# An antibody Fv against an archaeal glutaredoxin

A tryptophan on a helix marks this site on the glutaredoxin of a Thermoprotei archaeon. Other aromatic side chains lie along the same helical stretch, while a loop and another helix contribute several glutamates.

Target sequence: MPSVSRIYIKIKGDGGYWYQTVRDWILYIKDLLEEEYSIEVSLIEDKSRDDMPEVYINDKFVFKGVPGEEGYLIELLKKELDNMFSRGVRKDQLGHQ

Starting Fv: VH: EVQLQQSGTVLARPGASVKMSCEASGYNFTEGWTHWLKKRPGQGLEWIGTIAPGLGKISYNQRFKGKAKLTAVTSTSTAYMELSSLTNEDSAVYYCTRPSPETPRPLDMDYWGQGTTLTVSS VL: DIQMTQTTSSLSASLGDRVTISCRASQDIYRLLTWYQQKPDGTVKLLIYYAKKLQSGVPSRFSGSGSGTDYSLTISNLEQEDVANYFCQQNFRLPATFGGGTKLEIK

This is the structural model for those sequences.
Amino acid sequence: MPSVSRIYIKIKGDGGYWYQTVRDWILYIKDLLEEEYSIEVSLIEDKSRDDMPEVYINDKFVFKGVPGEEGYLIELLKKELDNMFSRGVRKDQLGHQ
Amino acid sequence: EVQLQQSGTVLARPGASVKMSCEASGYNFTEGWTHWLKKRPGQGLEWIGTIAPGLGKISYNQRFKGKAKLTAVTSTSTAYMELSSLTNEDSAVYYCTRPSPETPRPLDMDYWGQGTTLTVSS
Amino acid sequence: DIQMTQTTSSLSASLGDRVTISCRASQDIYRLLTWYQQKPDGTVKLLIYYAKKLQSGVPSRFSGSGSGTDYSLTISNLEQEDVANYFCQQNFRLPATFGGGTKLEIK
């Protein structure tokens, strides 16, 4: 029986144009990531920073700024998710193999 | 309301340089990307590069590195493209484009300038 | 670079017909595919983004489909105003690349 792990993607920033750009890109590809890794993705927004957007997965920093195109954003997110779910073993959260 | 007004037709000789402009109105010029495209008769569109003044970022298609130089002046909301060492292969219509300011999809081209025709002949 | 291929360069159909225009990418583009209409006067309009999302103001007889490498634009109930060149664009990776276009005519 597949157990669906929930992961949290947090975006921190000022809620302005560039923050919304990165947020909307994440929201678009959310379903692709959920299907590929057999996970549920929850987006957490933190608009309390007057700075360029920062993105975290389960509180681990992934990147800051605006990727040059949406494909690079996907690459950055998948690199971290691959680390979390490497070797094909499904995990409930970090630390379970 | 979003408008991109491009500079006029250019006639040039081989080896010269040309600088063309794309003046933006109806949106905050520092929010988003301005793209440049090349269209030759009988050929598909080519993406030359893009500039995002609000990020301080410029990206070029590898084919156009050294040929094209992109700049922008935020006080006049104007993007520029300079083409150098012109040859007959540079004869084309050049477009500037941008995504909708309301839907930040950076590589979508919602608004198009009218085009600048460049003719390079000896 | 990601190659975008539209194998049909021109297409002739009757008013009221349903037509489908294909676009193929040389690799997976994660549904980051946009369809454009270029009218005979040269003006360009974005029709479909993210492969299947209809742009505001575009008639519902236009629809998009596909995933991975294979994408389609469907126009149902063809009207005279649909005479145009239709081309796709991938917006997954730089450089942005375009299909060669499919010119639609009404016979």
């Amino acid at each position: 029986m597949p157990s669906v792990s929930r992961i949290y993607i947090k975006i921190k920033g000022d809620g302005g144009y560039w923050y919304q750009t990165v947020r909307d890109w994440i929201l678009y590809i959310k379903d692709l990531l959920e299907e590929e890794y057999s996970i549920e993705v929850s987006l957490i927004e933190d608009k309390s920073r007057d700075d360029m957007p920062e993105v975290y997965i389960n509180d681990k920093f992934v990147f800051k700024g605006v990727p040059g195109e949406e494909g690079y954003l996907i690459e950055l997110l998948k690199k971290e998710l691959d680390n979390m779910f490497s070797r094909g073993v499904r995990k409930d959260q970090l630390g379970h193999q | 309301e979003v408008q991109l007004q491009q500079s006029g037709t250019v006639l040039a000789r081989p080896g010269a340089s040309v600088k063309m402009s794309c003046e933006a109105s109806g949106y905050n010029f520092t929010e988003g990307w301005t793209h440049w495209l090349k269209k030759r008769p009988g050929q598909g569109l080519e993406w030359i590069g893009t500039i995002a003044p609000g990020l301080g970022k410029i990206s070029y298609n590898q084919r156009f590195k050294g040929k094209a130089k992109l700049t922008a002046v935020t006080s006049t909301s104007t993007a520029y493209m300079e083409l150098s060492s012109l040859t007959n292969e540079d004869s084309a219509v050049y477009y500037c484009t941008r995504p909708s300011p309301e839907t930040p999809r950076p590589l979508d081209m919602d608004y198009w300038g009218q085009g600048t025709t460049l003719t390079v002949s000896s | 670079d990601i190659q975008m291929t539209q194998t049909t360069s021109s297409l002739s159909a009757s008013l009221g017909d349903r037509v489908t225009i294909s676009c193929r990418a040389s690799q997976d583009i994660y549904r980051l595919l946009t369809w454009y209409q270029q009218k005979p006067d040269g003006t360009v309009k974005l029709l479909i983004y993210y492969a299947k999302k209809l742009q505001s103001g575009v008639p519902s007889r236009f629809s998009g489909s596909g995933s991975g490498t294979d994408y389609s634009l469907t126009i149902s109930n063809l009207e005279q105003e649909d005479v145009a060149n239709y081309f796709c664009q991938q917006n997954f990776r730089l450089p942005a690349t375009f299909g060669g276009g499919t010119k639609l005519e009404i016979k």

Every structure here is computed, and every effect rests on a model's assessment of the predicted interface, not on measurement. Binder residues carry HC (heavy chain) or LC (light chain), and numbering is sequential along each chain.

Initially, the HC loops meet target Y17, W18, T21, W25, M52 and V66, while the LC loops cover target Y28, D31, L32 and parts of the stretch from E69 to I74. Each candidate is built on the baseline, the best design so far, and compared with it.

## HC P104R

HC P104R is predicted to bind on par with the baseline, which stays in place. In CDR-H3, both proline and arginine lie against target Y17 and T21 and make a backbone hydrogen bond to W25. Arginine also reaches target Q20 and forms a salt bridge with D24, but nearby R23 may repel it enough to cancel the benefit.

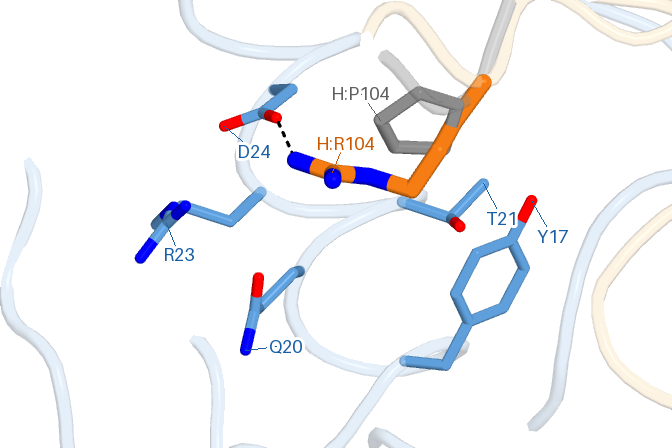
HC P104R beside target Y17, Q20, T21, R23 and D24, with the old side chain gray, the new one orange and target residues blue. In every panel, a dashed line is a polar contact in that particular model; some don't hold up in repeat predictions, and the text doesn't count them.

## LC Y30L

The change LC Y30L leaves the modelled hold neither tighter nor looser and is not kept. The CDR-L1 tyrosine touches target L32 and I74, whereas leucine retains only I74, and neighbouring LC R31 loses its salt bridge to target D31. The remaining hydrophobic contact may suffice in this setting.

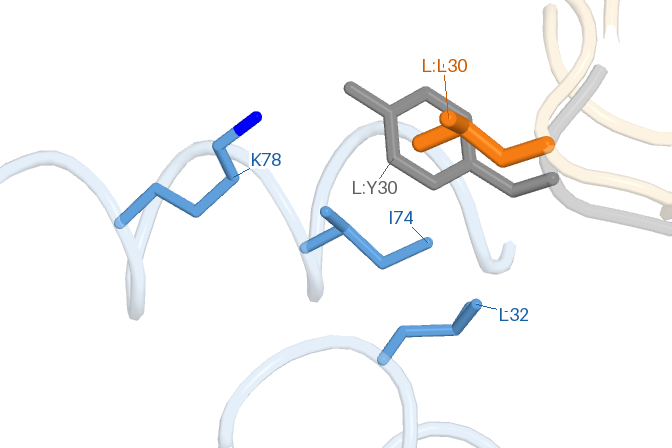
LC Y30L with target L32, I74 and K78.

## HC G32R

Versus the baseline, HC G32R is predicted to be the weaker binder. This CDR-H1 glycine only grazes target Y17 and W18. Arginine rests against target Y17, but HC W33 loses contact with target T21, suggesting that the added bulk disturbs its neighbour.

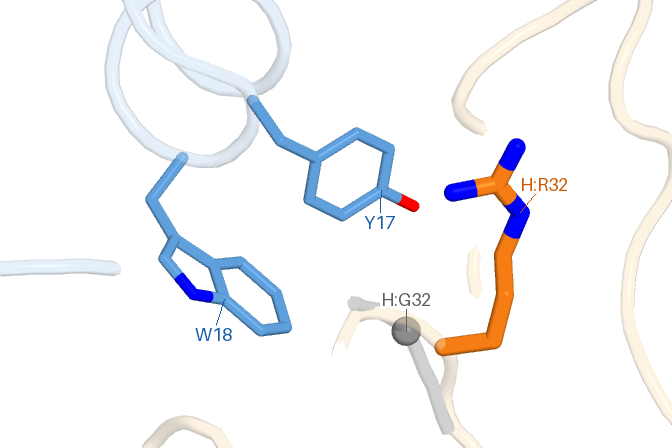
HC G32R with target Y17 and W18.

## HC E31V + LC F92T

In the model, HC E31V + LC F92T hurts binding. Valine in CDR-H1 touches target Y17, as glutamate does. Threonine in CDR-L3 preserves the backbone hydrogen bond to target G71 but gives up phenylalanine's packing against G71 and I74. Losing the ring is a plausible cause, though neither change is tested alone.

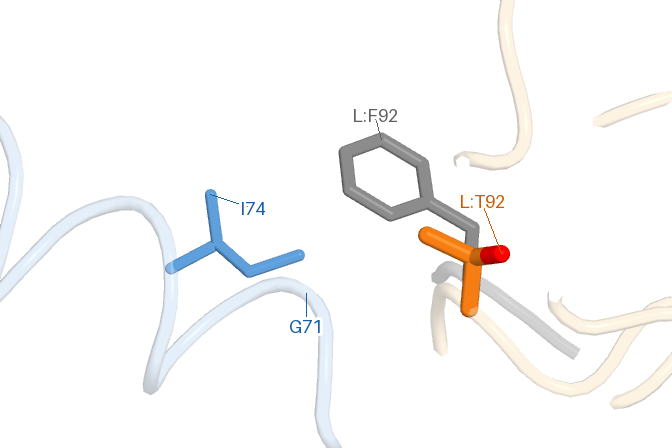
LC F92T with target G71 and I74.

## HC P106A

HC P106A reads as a gain in predicted affinity and becomes the baseline. Alanine keeps proline's contact with target W25, adds E69 and makes a backbone hydrogen bond to E70. HC W33 now reaches target W25 too. Replacing proline frees a backbone NH and relaxes the chain, which may let CDR-H3 settle against the acidic patch.

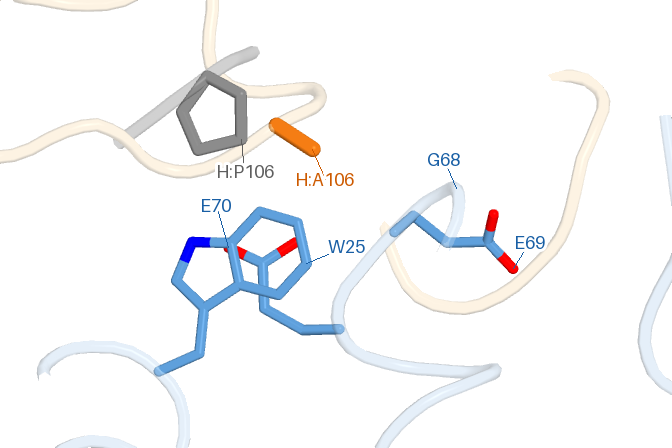
HC P106A with target W25, G68, E69 and E70.

## HC K57F + LC Y50V

Computed binding after HC K57F + LC Y50V is stronger, and both changes are carried forward. In CDR-H2, a lysine that by now only brushes target V66 gives way to a ring lying against G68. In CDR-L2, valine maintains tyrosine's contact with target Y28. Elsewhere, LC Y30 gains a hydrogen bond to target K78. Glycine's exposed backbone may suit a flat ring, but the credit cannot be assigned to either change.

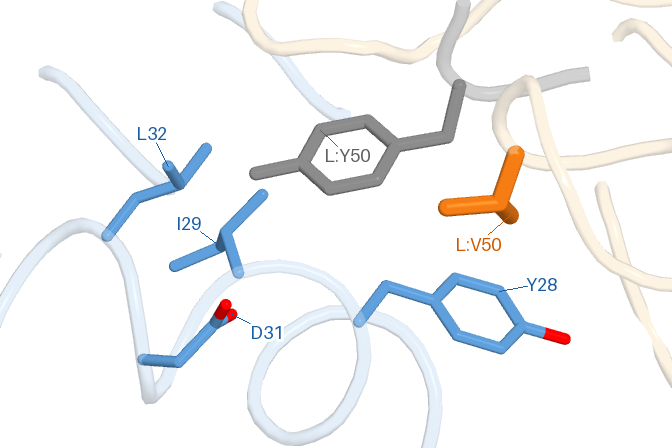
LC Y50V with target Y28, I29, D31 and L32.

## HC E31L + HC G54Y

HC E31L + HC G54Y is expected to bind more loosely than the baseline. Leucine preserves the contact with target Y17. In CDR-H2, tyrosine presses against target W18, where glycine scarcely reaches W18 or M52. The contacts do not explain the loss, and added packing is evidently no guarantee of improvement.

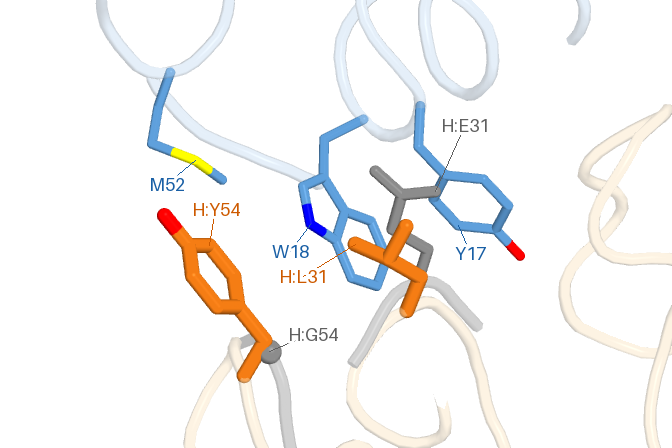
HC E31L + HC G54Y with target Y17, W18 and M52.

## LC Y30N

The change LC Y30N makes the modelled hold far looser. Tyrosine now combines packing against target L32 and I74 with a hydrogen bond to K78, while asparagine hardly reaches L32 or K78. Since leucine is tolerated on the starting baseline, asparagine is probably too short and polar for this hydrophobic patch.

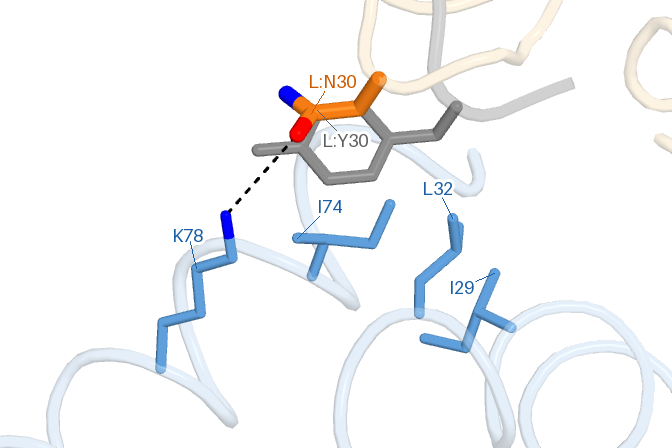
LC Y30N with target I29, L32, I74 and K78.

## HC G32E

Against the baseline, HC G32E is predicted to be a much weaker binder. Glycine sits at the edge of target Y17 and W18, but the glutamate variant cannot be placed reliably, so its contacts are unknown. With arginine also unfavorable, size or backbone shape seems a likelier problem than the sign of the charge.

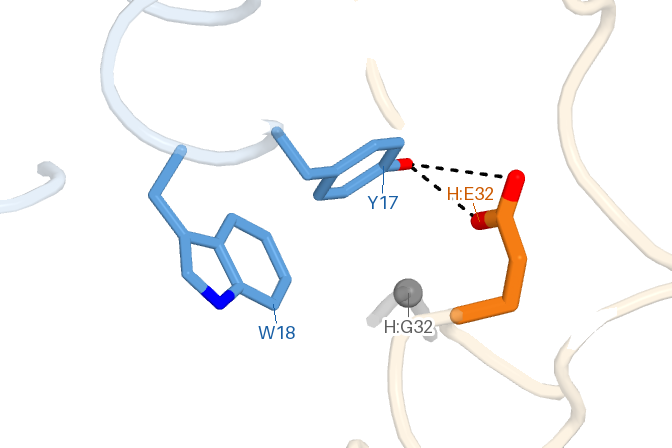
HC G32E with target Y17 and W18.

## LC Y30F + LC F92Y

When modelled, LC Y30F + LC F92Y harms binding. Lacking the hydroxyl, LC F30 loses the hydrogen bond to target K78 and only skims L32. LC Y92 still touches target G71 but loses the backbone hydrogen bond there and the contact with I74. Either change could be responsible, although both look conservative.

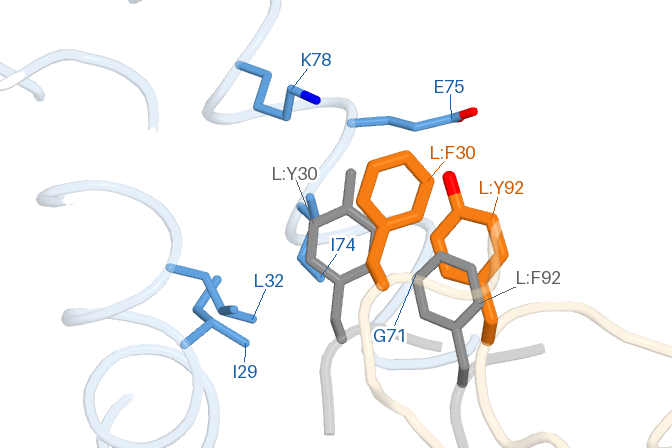
LC Y30F + LC F92Y with target I29, L32, G71, I74, E75 and K78.

## HC L107N

The prediction for HC L107N is a gain in affinity, and the change joins the baseline. This CDR-H3 leucine has no persistent target contact, and asparagine merely brushes target W25. The benefit is probably indirect, through a shift of the loop. HC P104 moves from target Y17 and T21 to Y28, while HC R105 gains contact with target Y17 and a hydrogen bond to Q20.

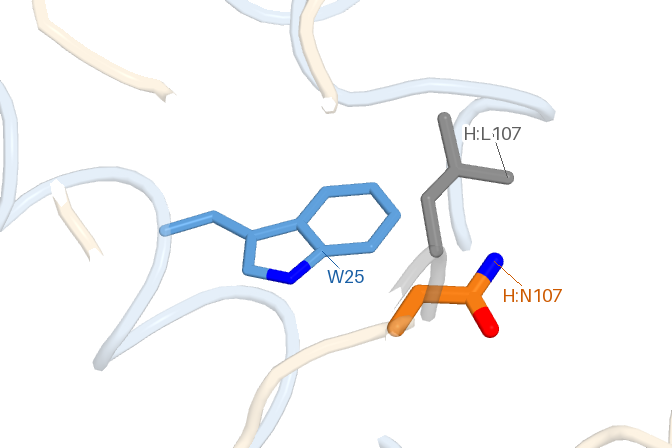
HC L107N with target W25.

## HC E31H + HC W33Y

Predicted binding after HC E31H + HC W33Y is far weaker. Histidine stays against target Y17. The CDR-H1 tryptophan spans target W18, T21 and W25, whereas tyrosine reaches only W18, and HC R105 loses its hydrogen bond to target Q20. The smaller ring may contribute, but this candidate cannot separate the two changes.

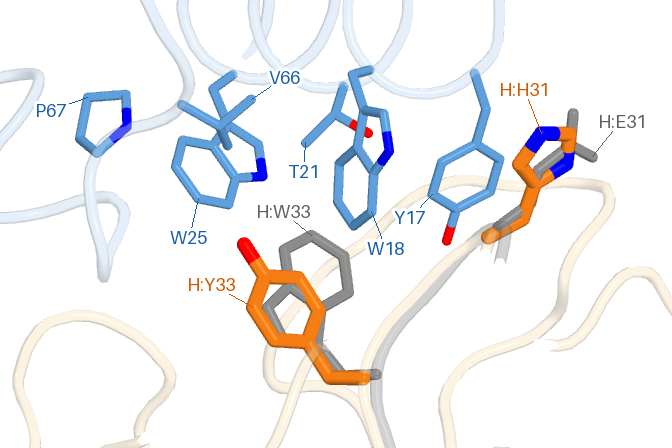
HC E31H + HC W33Y with target Y17, W18, T21, W25, V66 and P67.

## LC R31Y

LC R31Y is expected to bind far more loosely than the baseline. The CDR-L1 arginine forms a salt bridge with target D31, donates a hydrogen bond to the Y28 backbone and lies against L32. Tyrosine keeps only the last of these, suggesting that this spot needs arginine's charge and hydrogen-bond donors as well as bulk.

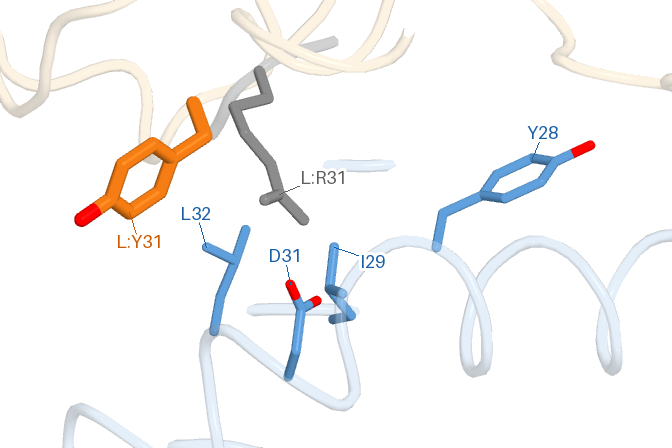
LC R31Y with target Y28, I29, D31 and L32.

## HC E31Q + LC R93I

The paired change HC E31Q + LC R93I loosens the computed hold. Glutamine retains the contact with target Y17. In CDR-L3, arginine touches target E69 and G71 and forms salt bridges with E69 and E75, while isoleucine only rests against E69. Lost charge pairing is a reasonable explanation, although the HC change may share the blame.

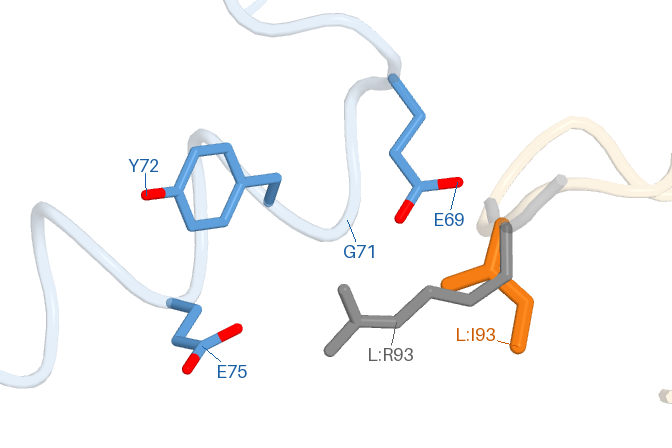
LC R93I with target E69, G71, Y72 and E75.

## HC W33Y

Compared with the baseline, HC W33Y is predicted to be the weaker binder. Tyrosine again keeps target W18 but loses T21 and W25, and HC R105 again lets go of target Y17 and Q20. The broad indole seems necessary to span this helix face. The larger loss with HC E31H included suggests that histidine adds a cost in that pairing.

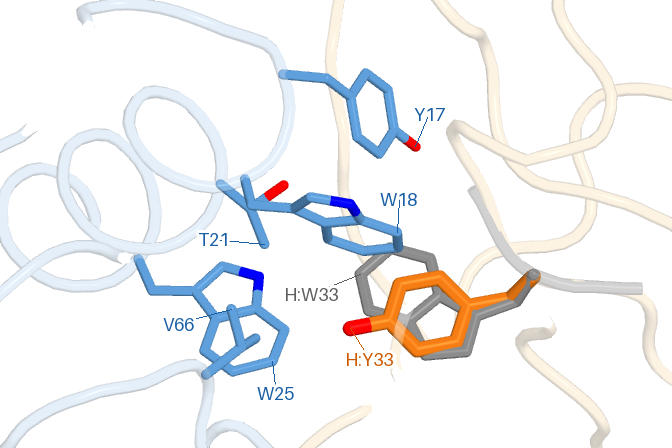
HC W33Y with target Y17, W18, T21, W25 and V66.

## HC G32I

In the model, HC G32I hurts binding severely. Isoleucine lies against target Y17, which glycine only grazes, but HC E31 loses that same residue and HC L55 loses target M52. Positive, negative and hydrophobic replacements all fare poorly, so the loop probably depends on glycine's small size or backbone freedom.

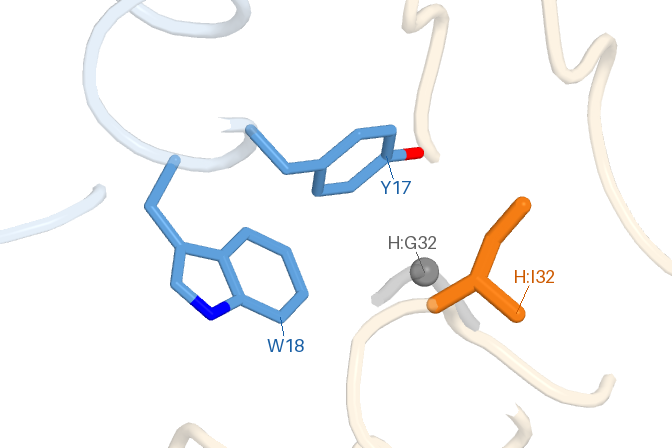
HC G32I with target Y17 and W18.

## HC K57F + HC P106A + HC L107N + LC Y50V

The best design overall carries these four changes. It is predicted to bind far better than the starting Fv, and its interface is modelled with confidence.

Final Fv: VH: EVQLQQSGTVLARPGASVKMSCEASGYNFTEGWTHWLKKRPGQGLEWIGTIAPGLGFISYNQRFKGKAKLTAVTSTSTAYMELSSLTNEDSAVYYCTRPSPETPRANDMDYWGQGTTLTVSS VL: DIQMTQTTSSLSASLGDRVTISCRASQDIYRLLTWYQQKPDGTVKLLIYVAKKLQSGVPSRFSGSGSGTDYSLTISNLEQEDVANYFCQQNFRLPATFGGGTKLEIK

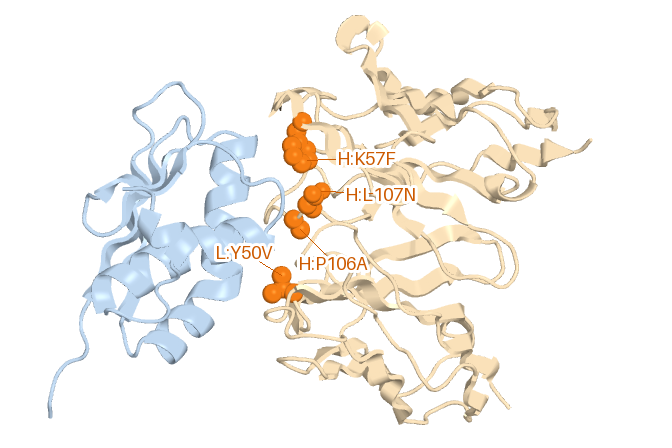
The whole final complex, with the target pale blue, the binder pale orange and side chains that differ from the start as orange spheres.

## What this target wants from a binder

On the HC side, the predictions favor a broad aromatic at HC W33, spanning target W18, T21 and W25, with glycine kept at HC 32. Hydrophobic HC L55 covers target W18, M52 and V66. In CDR-H3, they favor HC A106 and HC N107, apparently for loop shape, leaving HC R105 to engage target Y17, Q20, T21 and D24. HC F57 against target G68 and LC V50 against target Y28 are supported only as a pair.

On the LC side, they favor positive charge opposite the target's acids: LC R31 at target D31 and, less certainly, LC R93 at target E69 and E75. LC 30 suits a sizeable hydrophobic side chain, with tyrosine also able to bond to target K78. Paired changes point toward keeping LC F92 against target G71 and I74.

The predictions argue against bulky side chains at HC 32, a smaller ring at HC 33, a short polar residue at LC 30 and removal of either LC arginine. Replacements of HC E31 and HC G54 appear only in unfavorable pairs, so their individual effects remain uncertain.